Side-chain recognition between a nanobody and a transposase

The target is a transposase from Pseudomonadota, possibly a single domain of it: MRHESLVNEDWANVVARLGGAEELKVTARATRAFLRPREVTSAVDLLRLILAYCLGERGLRSTAAWAAAVGLVDISNVALLYRLRQCGDWLAMLVGQTLADAAPKASRGA

The starting nanobody, numbered sequentially along the chain, is: QVQLQESGGGLVQPGGSLRLSCAASGTIIRTNFMGWYRQAPGKERELVASISSDGYTGYAESVEGRFTISRDNVKNTLYLQMNSLKPEDTAMYYCRDFNSGSWGQGTQVTVSS

The two are predicted to dock like this:
């Protein structure tokens, strides 16, 4: 089983469980993970790139090569590193939100 | 534990304005992120605006330019200024503290002619 396969095959479900593309955009801006379009044009694509690095057990250069090969984004390994450094608060918020939503109170995604 | 209480909802004509408030009390972390969600009948709850403790904001595209989120960290109060209201803004509006996951009870906003 490969981490990339899970990200590629279930991506729409991951996005939905995290509140959808619009919520990801709102929280990415509020945490300064995604302030303006550059090489990465959406918060959803930024999250996919970051998770591919964090879960894929690959270095920055290999992750950047993968992103170009699958048509996600054309980004250098240096630029990828800068994006990773800006996403810490956003990822922590998403993890905390997911844990809170797993409580019996409410569920999203239906 | 964080308790959240929304107020300021009401009935307004299209093009009108409302200002929502959310008073927060309890164990509030100074670095918390807060936000406003809304839920129209038959729809899923959606995040419309979020703000960091340092005042950085994000908005859903449907409200950007019309709504302004702000916070008063001394009073532990979150605000949503809603201008140029449209019928599609009709919803129950909820305040959320992202760190605790807490929700308020909601305040109804109804925009109709």
């Amino acid at each position: 089983m490969r981490h990339e396969s899970l990200v590629n095959e279930d991506w729409a479900n991951v996005v939905a469980r995290l509140g959808g593309a619009e919520e990801l955009k709102v929280t990415a801006r509020a945490t300064r993970a995604f302030l303006r379009p550059r090489e990465v044009t959406s918060a959803v694509d930024l999250l996919r790139l970051i998770l591919a690095y964090c879960l894929g057990e690959r270095g920055l250069r290999s992750t950047a090569a993968w992103a170009a090969a699958v048509g996600l984004v054309d980004i250098s390994n240096v630029a990828l590193l800068y994006r990773l450094r800006q996403c810490g608060d956003w990822l922590a918020m998403l993890v905390g939100q997911t844990l809170a939503d797993a409580a019996p109170k409410a569920s999203r995604g239906a | 534990q964080v308790q959240l209480q929304e107020s300021g909802g009401g009935l307004v004509q299209p093009g009108g304005s409302l200002r929502l408030s959310c008073a927060a009390s309890g164990t509030i972390i100074r670095t918390n992120f807060m936000g406003w969600y809304r839920q129209a009948p038959g729809k899923e709850r959606e995040l419309v605006a979020s703000i960091s403790s340092d005042g950085y904001t994000g908005y859903a595209e449907s409200v950007e330019g019309r709504f302004t989120i702000s916070r008063d960290n001394v009073k532990n109060t979150l605000y949503l200024q809603m201008n140029s209201l449209k019928p599609e803004d009709t919803a129950m509006y909820y305040c959320r503290d992202f760190n605790s996951g807490s929700w308020g009870q909601g305040t109804q906003v109804t925009v109709s002619s």

All structures and binding effects here are computed rather than measured, and may be mistaken.

1. The first variant changes D to E at position 54 in CDR2 and G to N at position 101 in CDR3, and ranks about level with the start. Binder N101 packs against target A100 and hydrogen-bonds to target D101, but binder R96 trades its salt bridge to that aspartate for contact with target Q97. Binder E54 also brings negative charge near target D89. Gains and losses plausibly cancel, and the starting design remains the parent sequence.

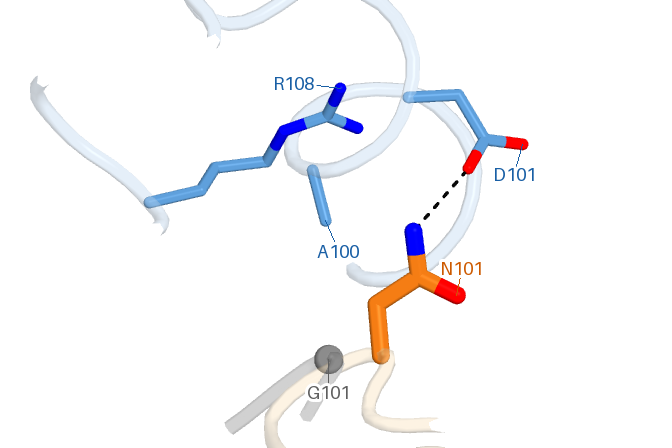
G to N at position 101, with the old residue gray, the new one orange, and target A100, D101 and R108 blue. In every panel, a dashed line is a polar contact in that particular model; the text counts only contacts that most of the models share.

2. With F to D at position 33, Y to Q at 56, Y to H at 59 and F to W at 98, the modelled interface deteriorates sharply. No reliable pose emerges. In the parent sequence, F33 of CDR1 rests against target T31, D89 and M93, so aspartate would put an acid beside another acid and a nonpolar methionine. Its share of the loss is not isolated.

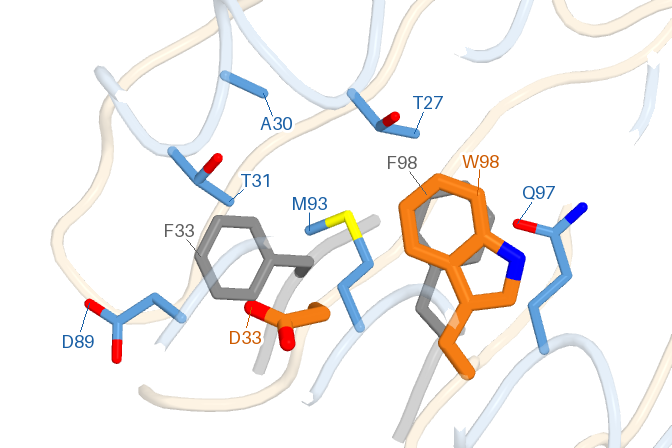
F to W at position 98 and F to D at 33, with target T31, D89, M93 and Q97.

3. Changing F to S at position 33 and F to L at 98 leaves the ranking essentially unmoved, and the parent sequence stays. Binder L98 preserves nonpolar contact with target M93, while binder S33 gives up most of the ring's packing. Binder S52 gains a possibly compensating hydrogen bond to the target A30 backbone, although binder D54 approaches the like charge of target D89.

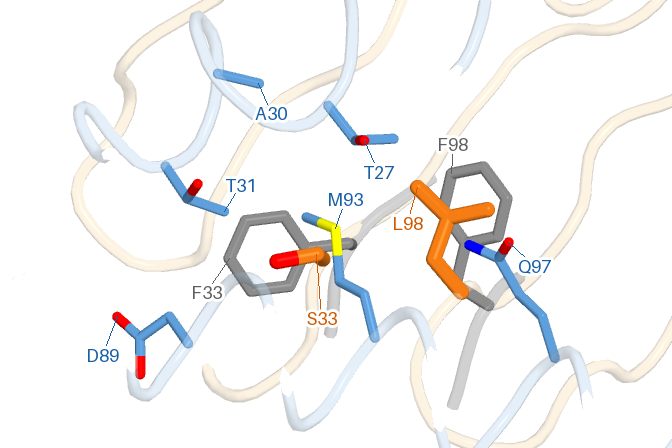
F to S at position 33 and F to L at 98, with target A30, T31, D89 and M93.

4. A variant combining F to M at position 33, I to W at 51, Y to E at 56 and G to D at 58 ranks far lower. It cannot be placed with confidence. Binder I51 and G58 originally graze target A30, so a bulky indole and a carboxylate may be hard to accommodate against this helix.

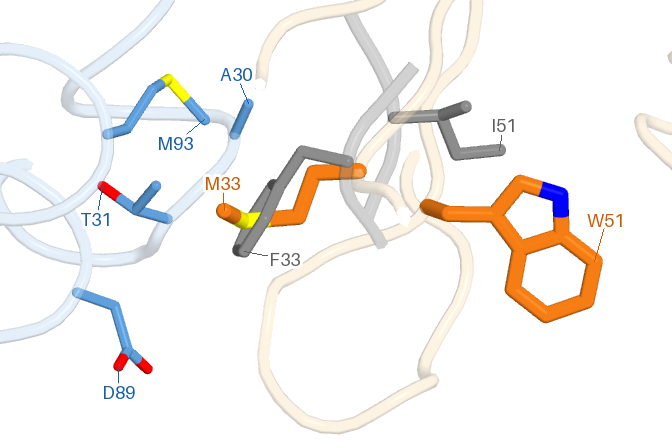
F to M at position 33 and I to W at 51, with target A30, T31, D89 and M93.

5. The changes are I to S at position 28, T to I at 57, G to L at 58 and N to T at 99. The modelled interface deteriorates greatly, leaving no dependable pose. Binder positions 28 and 99 have no steady contacts in the parent sequence, whereas 57 and 58 skim target R29 and A30. Crowding by leucine, where glycine has no side chain, is a reasonable suspicion.

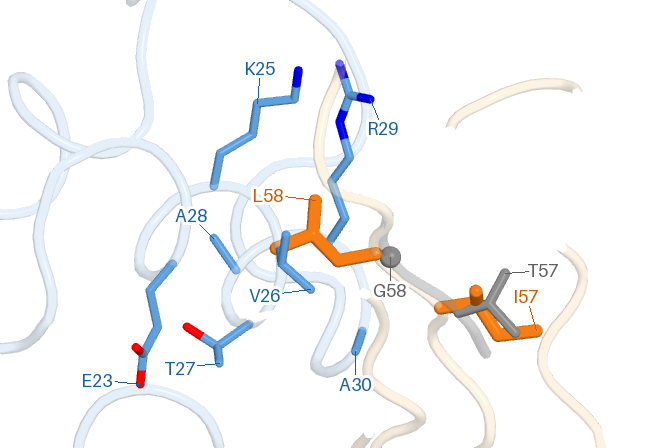
G to L at position 58 and T to I at 57, overlaid on the parent pose near target V26, R29 and A30.

6. Pairing Y to L at position 56 with F to V at 98 ranks much lower. The original binder rings lie against target R32 and M93 respectively, and the variant finds no convincing pose. Leucine lacks tyrosine's flat face for arginine, and valine may be too short to reach the methionine, but the two effects cannot be separated.

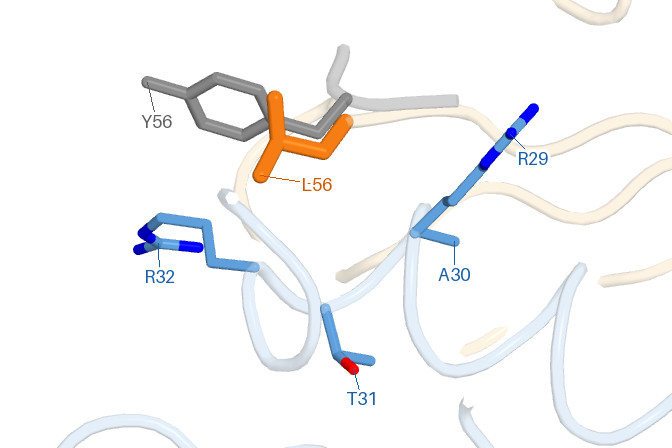
Y to L at position 56, with target R29, A30, T31 and R32.

7. After S to E at position 50, T to Y at 57, G to I at 58 and F to W at 98, the modelled interface deteriorates severely. The binding geometry becomes uncertain. The CDR2 changes all enlarge residues that only brush the target around V26, R29 and A30, which suggests too much bulk for the gap.

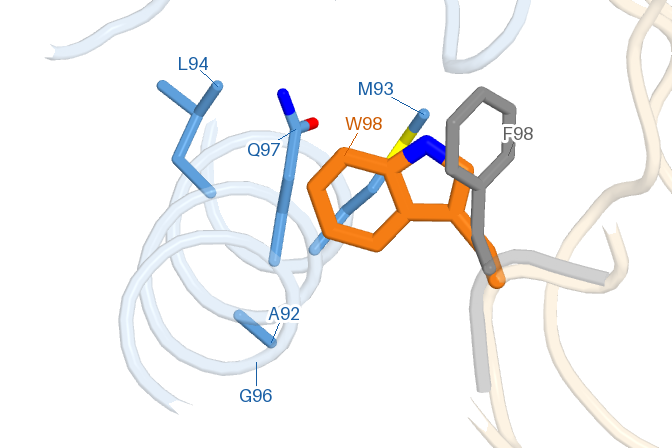
F to W at position 98, overlaid on the parent pose near target M93, G96 and Q97.

8. This variant carries S to P at position 50, S to I at 52, Y to N at 56 and G to P at 58, and ranks far lower. There is no trustworthy pose to explain why. Proline restricts the backbone and removes an amide hydrogen, so it may distort the CDR2 strands facing target V26 and A30.

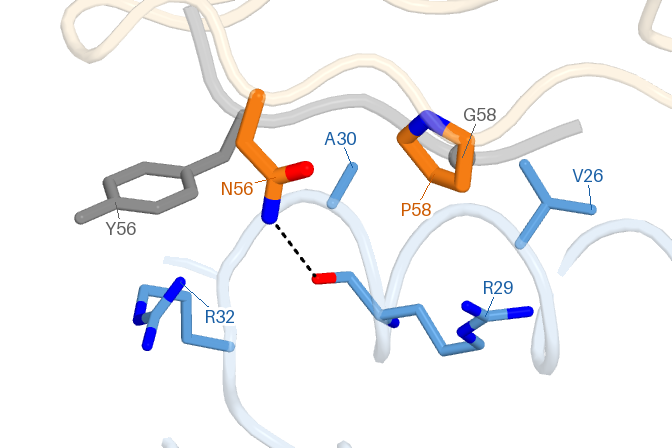
G to P at position 58 and Y to N at 56, with target V26, R29, A30 and R32.

9. Y to M at position 56 and G to R at 58 together rank well below the parent sequence. The nanobody has no settled placement. Methionine removes the ring beside target R32, while arginine would introduce both bulk and positive charge near target R29.

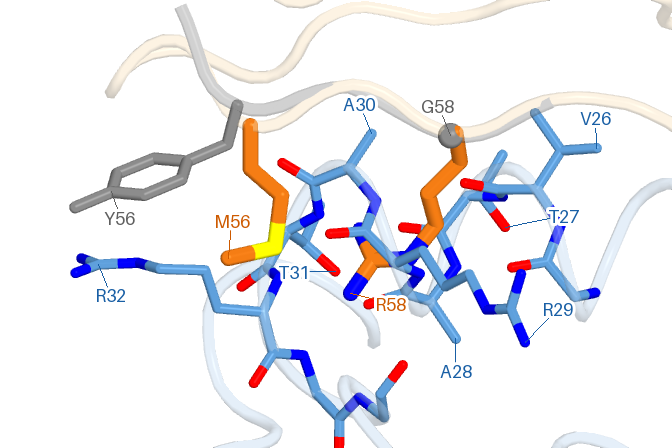
G to R at position 58 and Y to M at 56, overlaid on the parent pose near target V26, R29 and R32.

10. With I to L at position 51, Y to R at 56, G to R at 58 and Y to N at 59, the modelled interface again deteriorates sharply. No credible pose is found. The new arginines would face target R29 and R32, so repulsion may add to crowding.

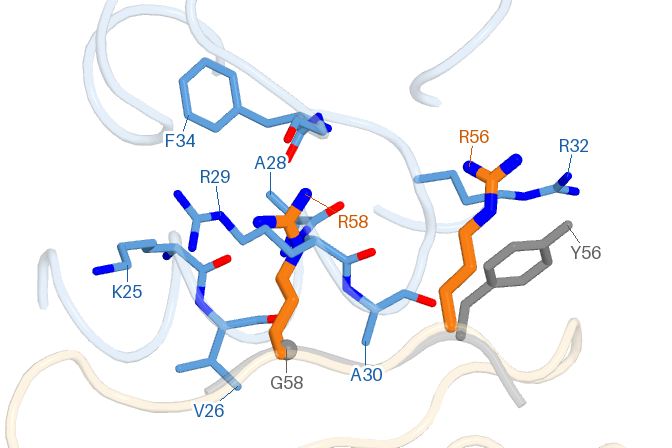
G to R at position 58 and Y to R at 56, overlaid on the parent pose near target K25, R29 and R32.

11. A variant with F to S at position 33, G to A at 58, Y to D at 59 and S to T at 100 ranks higher and becomes the parent sequence. The pose shifts, and binder A58 nestles against target V26, R29 and A30, suggesting that a methyl group suits this gap. Binder D59 forms a backbone hydrogen bond with target R29, and binder S52 bonds to the target A30 backbone and touches target T31. Binder S33 still meets target M93, while binder T100 makes no lasting contact. Against these gains, binder A60 loses its packing and E61 its hydrogen bond with target E22, and binder D54 nears target D89. No single change can take the credit.

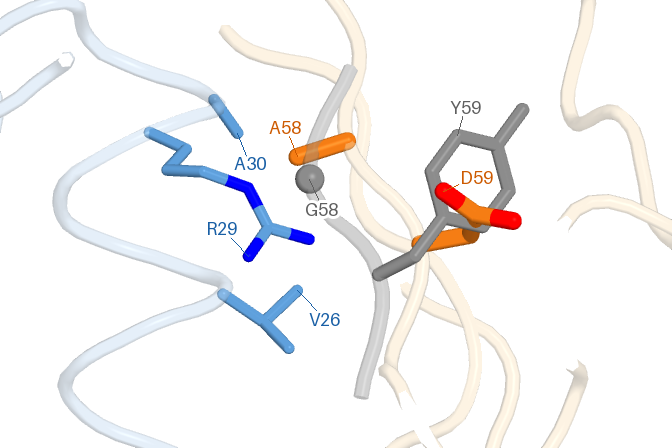
G to A at position 58 and Y to D at 59, with target V26, R29 and A30.

12. On changing I to V at position 29 and G to N at 101, the modelled interface improves, and both are carried forward. Binder V29 in CDR1 has no steady contact, but binder N101 packs against target Q97 and hydrogen-bonds to its backbone, as suits an amide. Binder R96 gains a salt bridge to target E23 and a hydrogen bond to target Q97, and binder F98 reaches target T27. The same asparagine brings no net gain in variant 1, so its value may depend on context.

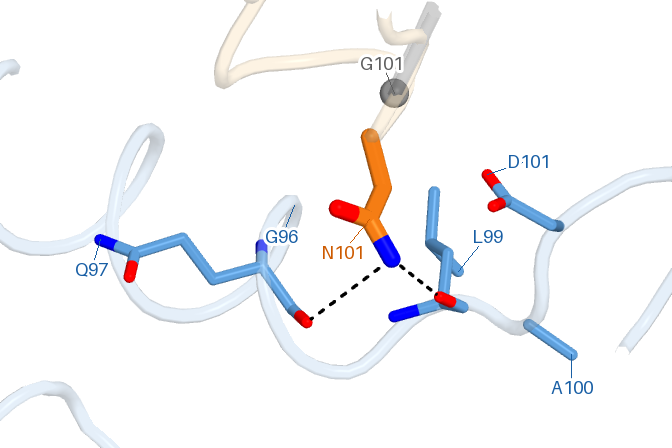
G to N at position 101, with target G96, Q97, A100 and D101.

13. The changes S to F at position 33, D to Y at 59, F to L at 98 and T to S at 100 rank far lower. The restored binder F33 contacts target T27, A30, T31 and M93, yet the pose shifts. Binder L98 keeps only target M93, losing target T27 and Q97, and binder R96 loses its bond to that glutamine. Added packing in CDR1 may come at the expense of CDR3.

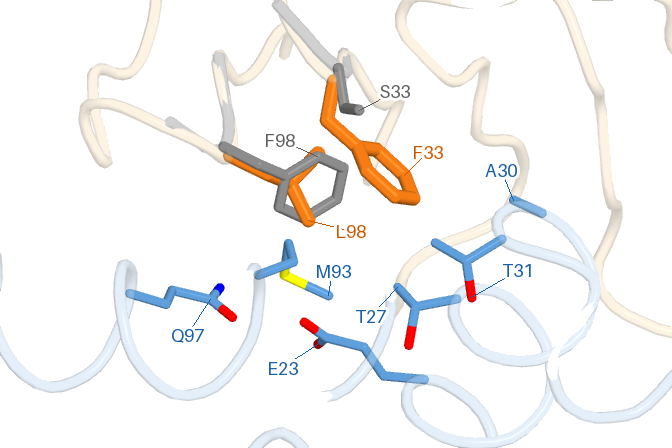
F to L at position 98 and S to F at 33 near target T27, T31, M93 and Q97, with the parent binder overlaid on the new pose.

14. S to T at position 33 with Y to N at 56 makes little difference to the ranking, and neither is kept. Binder T33 holds the contact with target M93, while binder N56 touches target A30 and R32 and hydrogen-bonds to the backbone of target R29 and A30. Binder D54 leaves target D89 for a salt bridge with target R32. CDR3 gains contacts with target M93 and D101, but binder F98 stops packing against target Q97. These mostly favorable contacts do not explain the level result.

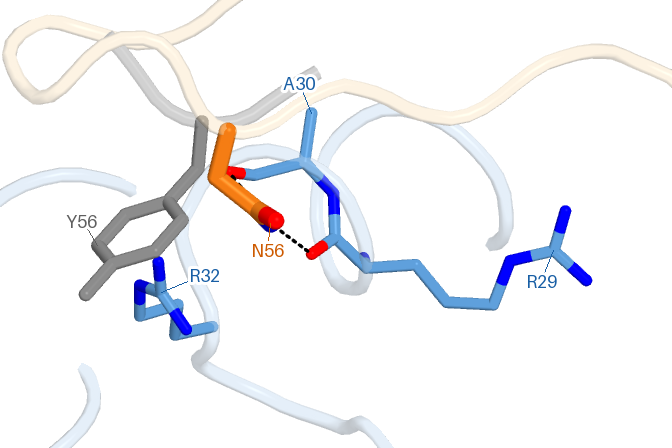
Y to N at position 56, with target R29, A30 and R32.

15. With D to W at position 59 and F to K at 98, the modelled interface deteriorates greatly. No reliable pose remains. Lysine would put a charge where binder F98 covers target T27, M93 and Q97, probably at a cost in desolvation. Tryptophan adds bulk where binder D59 now only grazes target V26 and R29.

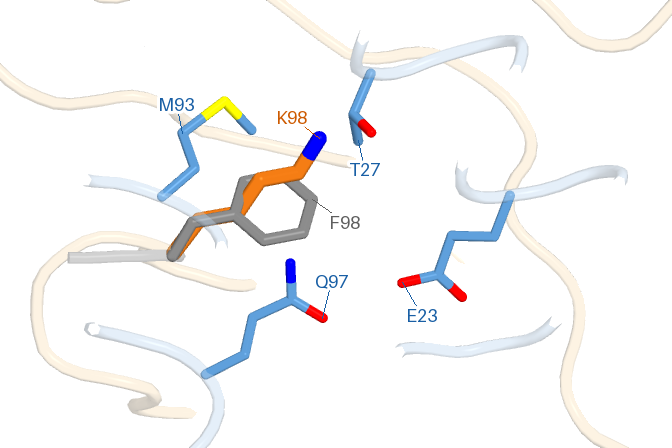
F to K at position 98, overlaid on the parent pose near target E23, T27, M93 and Q97.

16. Combining S to A at position 52, S to G at 53, D to E at 54 and F to L at 98 ranks higher, and all are kept. Binder A52 exchanges a hydrogen bond for packing against target A30 and still touches target T31. Binder G53 gives up serine's bond to target D89, and binder E54 remains near that acid. Binder L98 retains target M93 and a backbone hydrogen bond with target Q97, although binder R96 loses its own bond there. Binder N99 now meets target M93, and binder E61 recovers its backbone bond with target E22. These mixed exchanges point to no single cause.

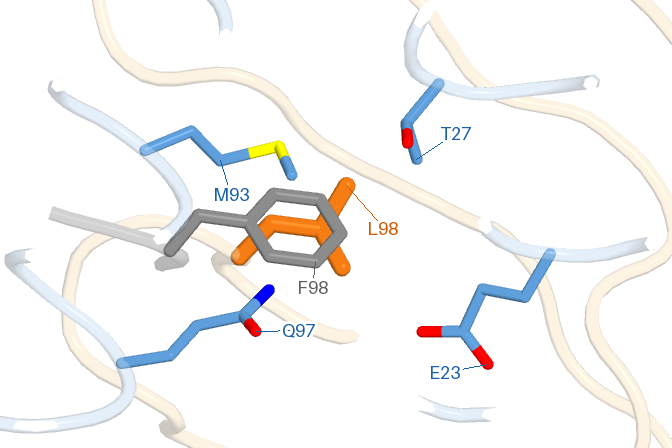
F to L at position 98, with target E23, T27, M93 and Q97.

Variant 16 is the best overall, ranking far above the start with a confidently predicted interface: QVQLQESGGGLVQPGGSLRLSCAASGTIVRTNSMGWYRQAPGKERELVASIAGEGYTADAESVEGRFTISRDNVKNTLYLQMNSLKPEDTAMYYCRDLNTNSWGQGTQVTVSS

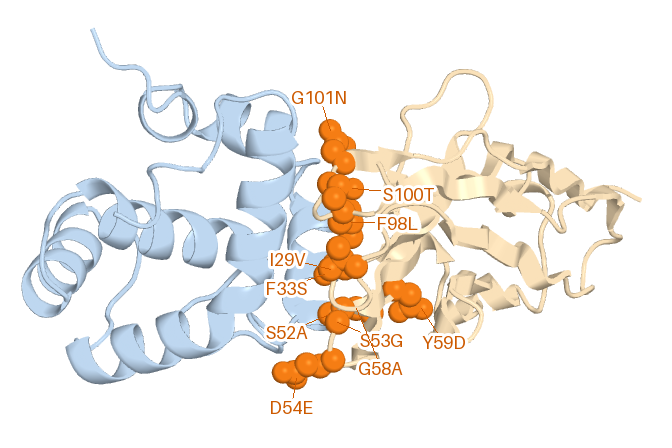
The final complex, with the target pale blue, the binder pale orange and side chains that differ from the start as orange spheres.

The predictions favor a binder that lays small side chains against the target helix bearing V26, R29, A30 and T31, with alanine at binder positions 52 and 58. Every variant with something larger at 58 ranks far lower, though always alongside other changes. Target R32 takes tyrosine at binder position 56, or asparagine in a suitable setting. Target M93 is met by serine or threonine at binder position 33, leucine or phenylalanine at 98, and N99, with backbone hydrogen bonds tying CDR3 to target Q97.

Unchanged residues complete the modelled interface. Binder Y37, L47 and R96 offer target E23 a hydrogen bond, nonpolar packing and a salt bridge respectively, while binder A60 and E61 meet target E22 and the latter pairs with target K25. With the caution due to combined changes, the predictions disfavor bulk or proline at binder positions 50 and 58, arginines facing target R29 and R32, aspartate at binder position 33, and tryptophan, valine or lysine at binder position 98.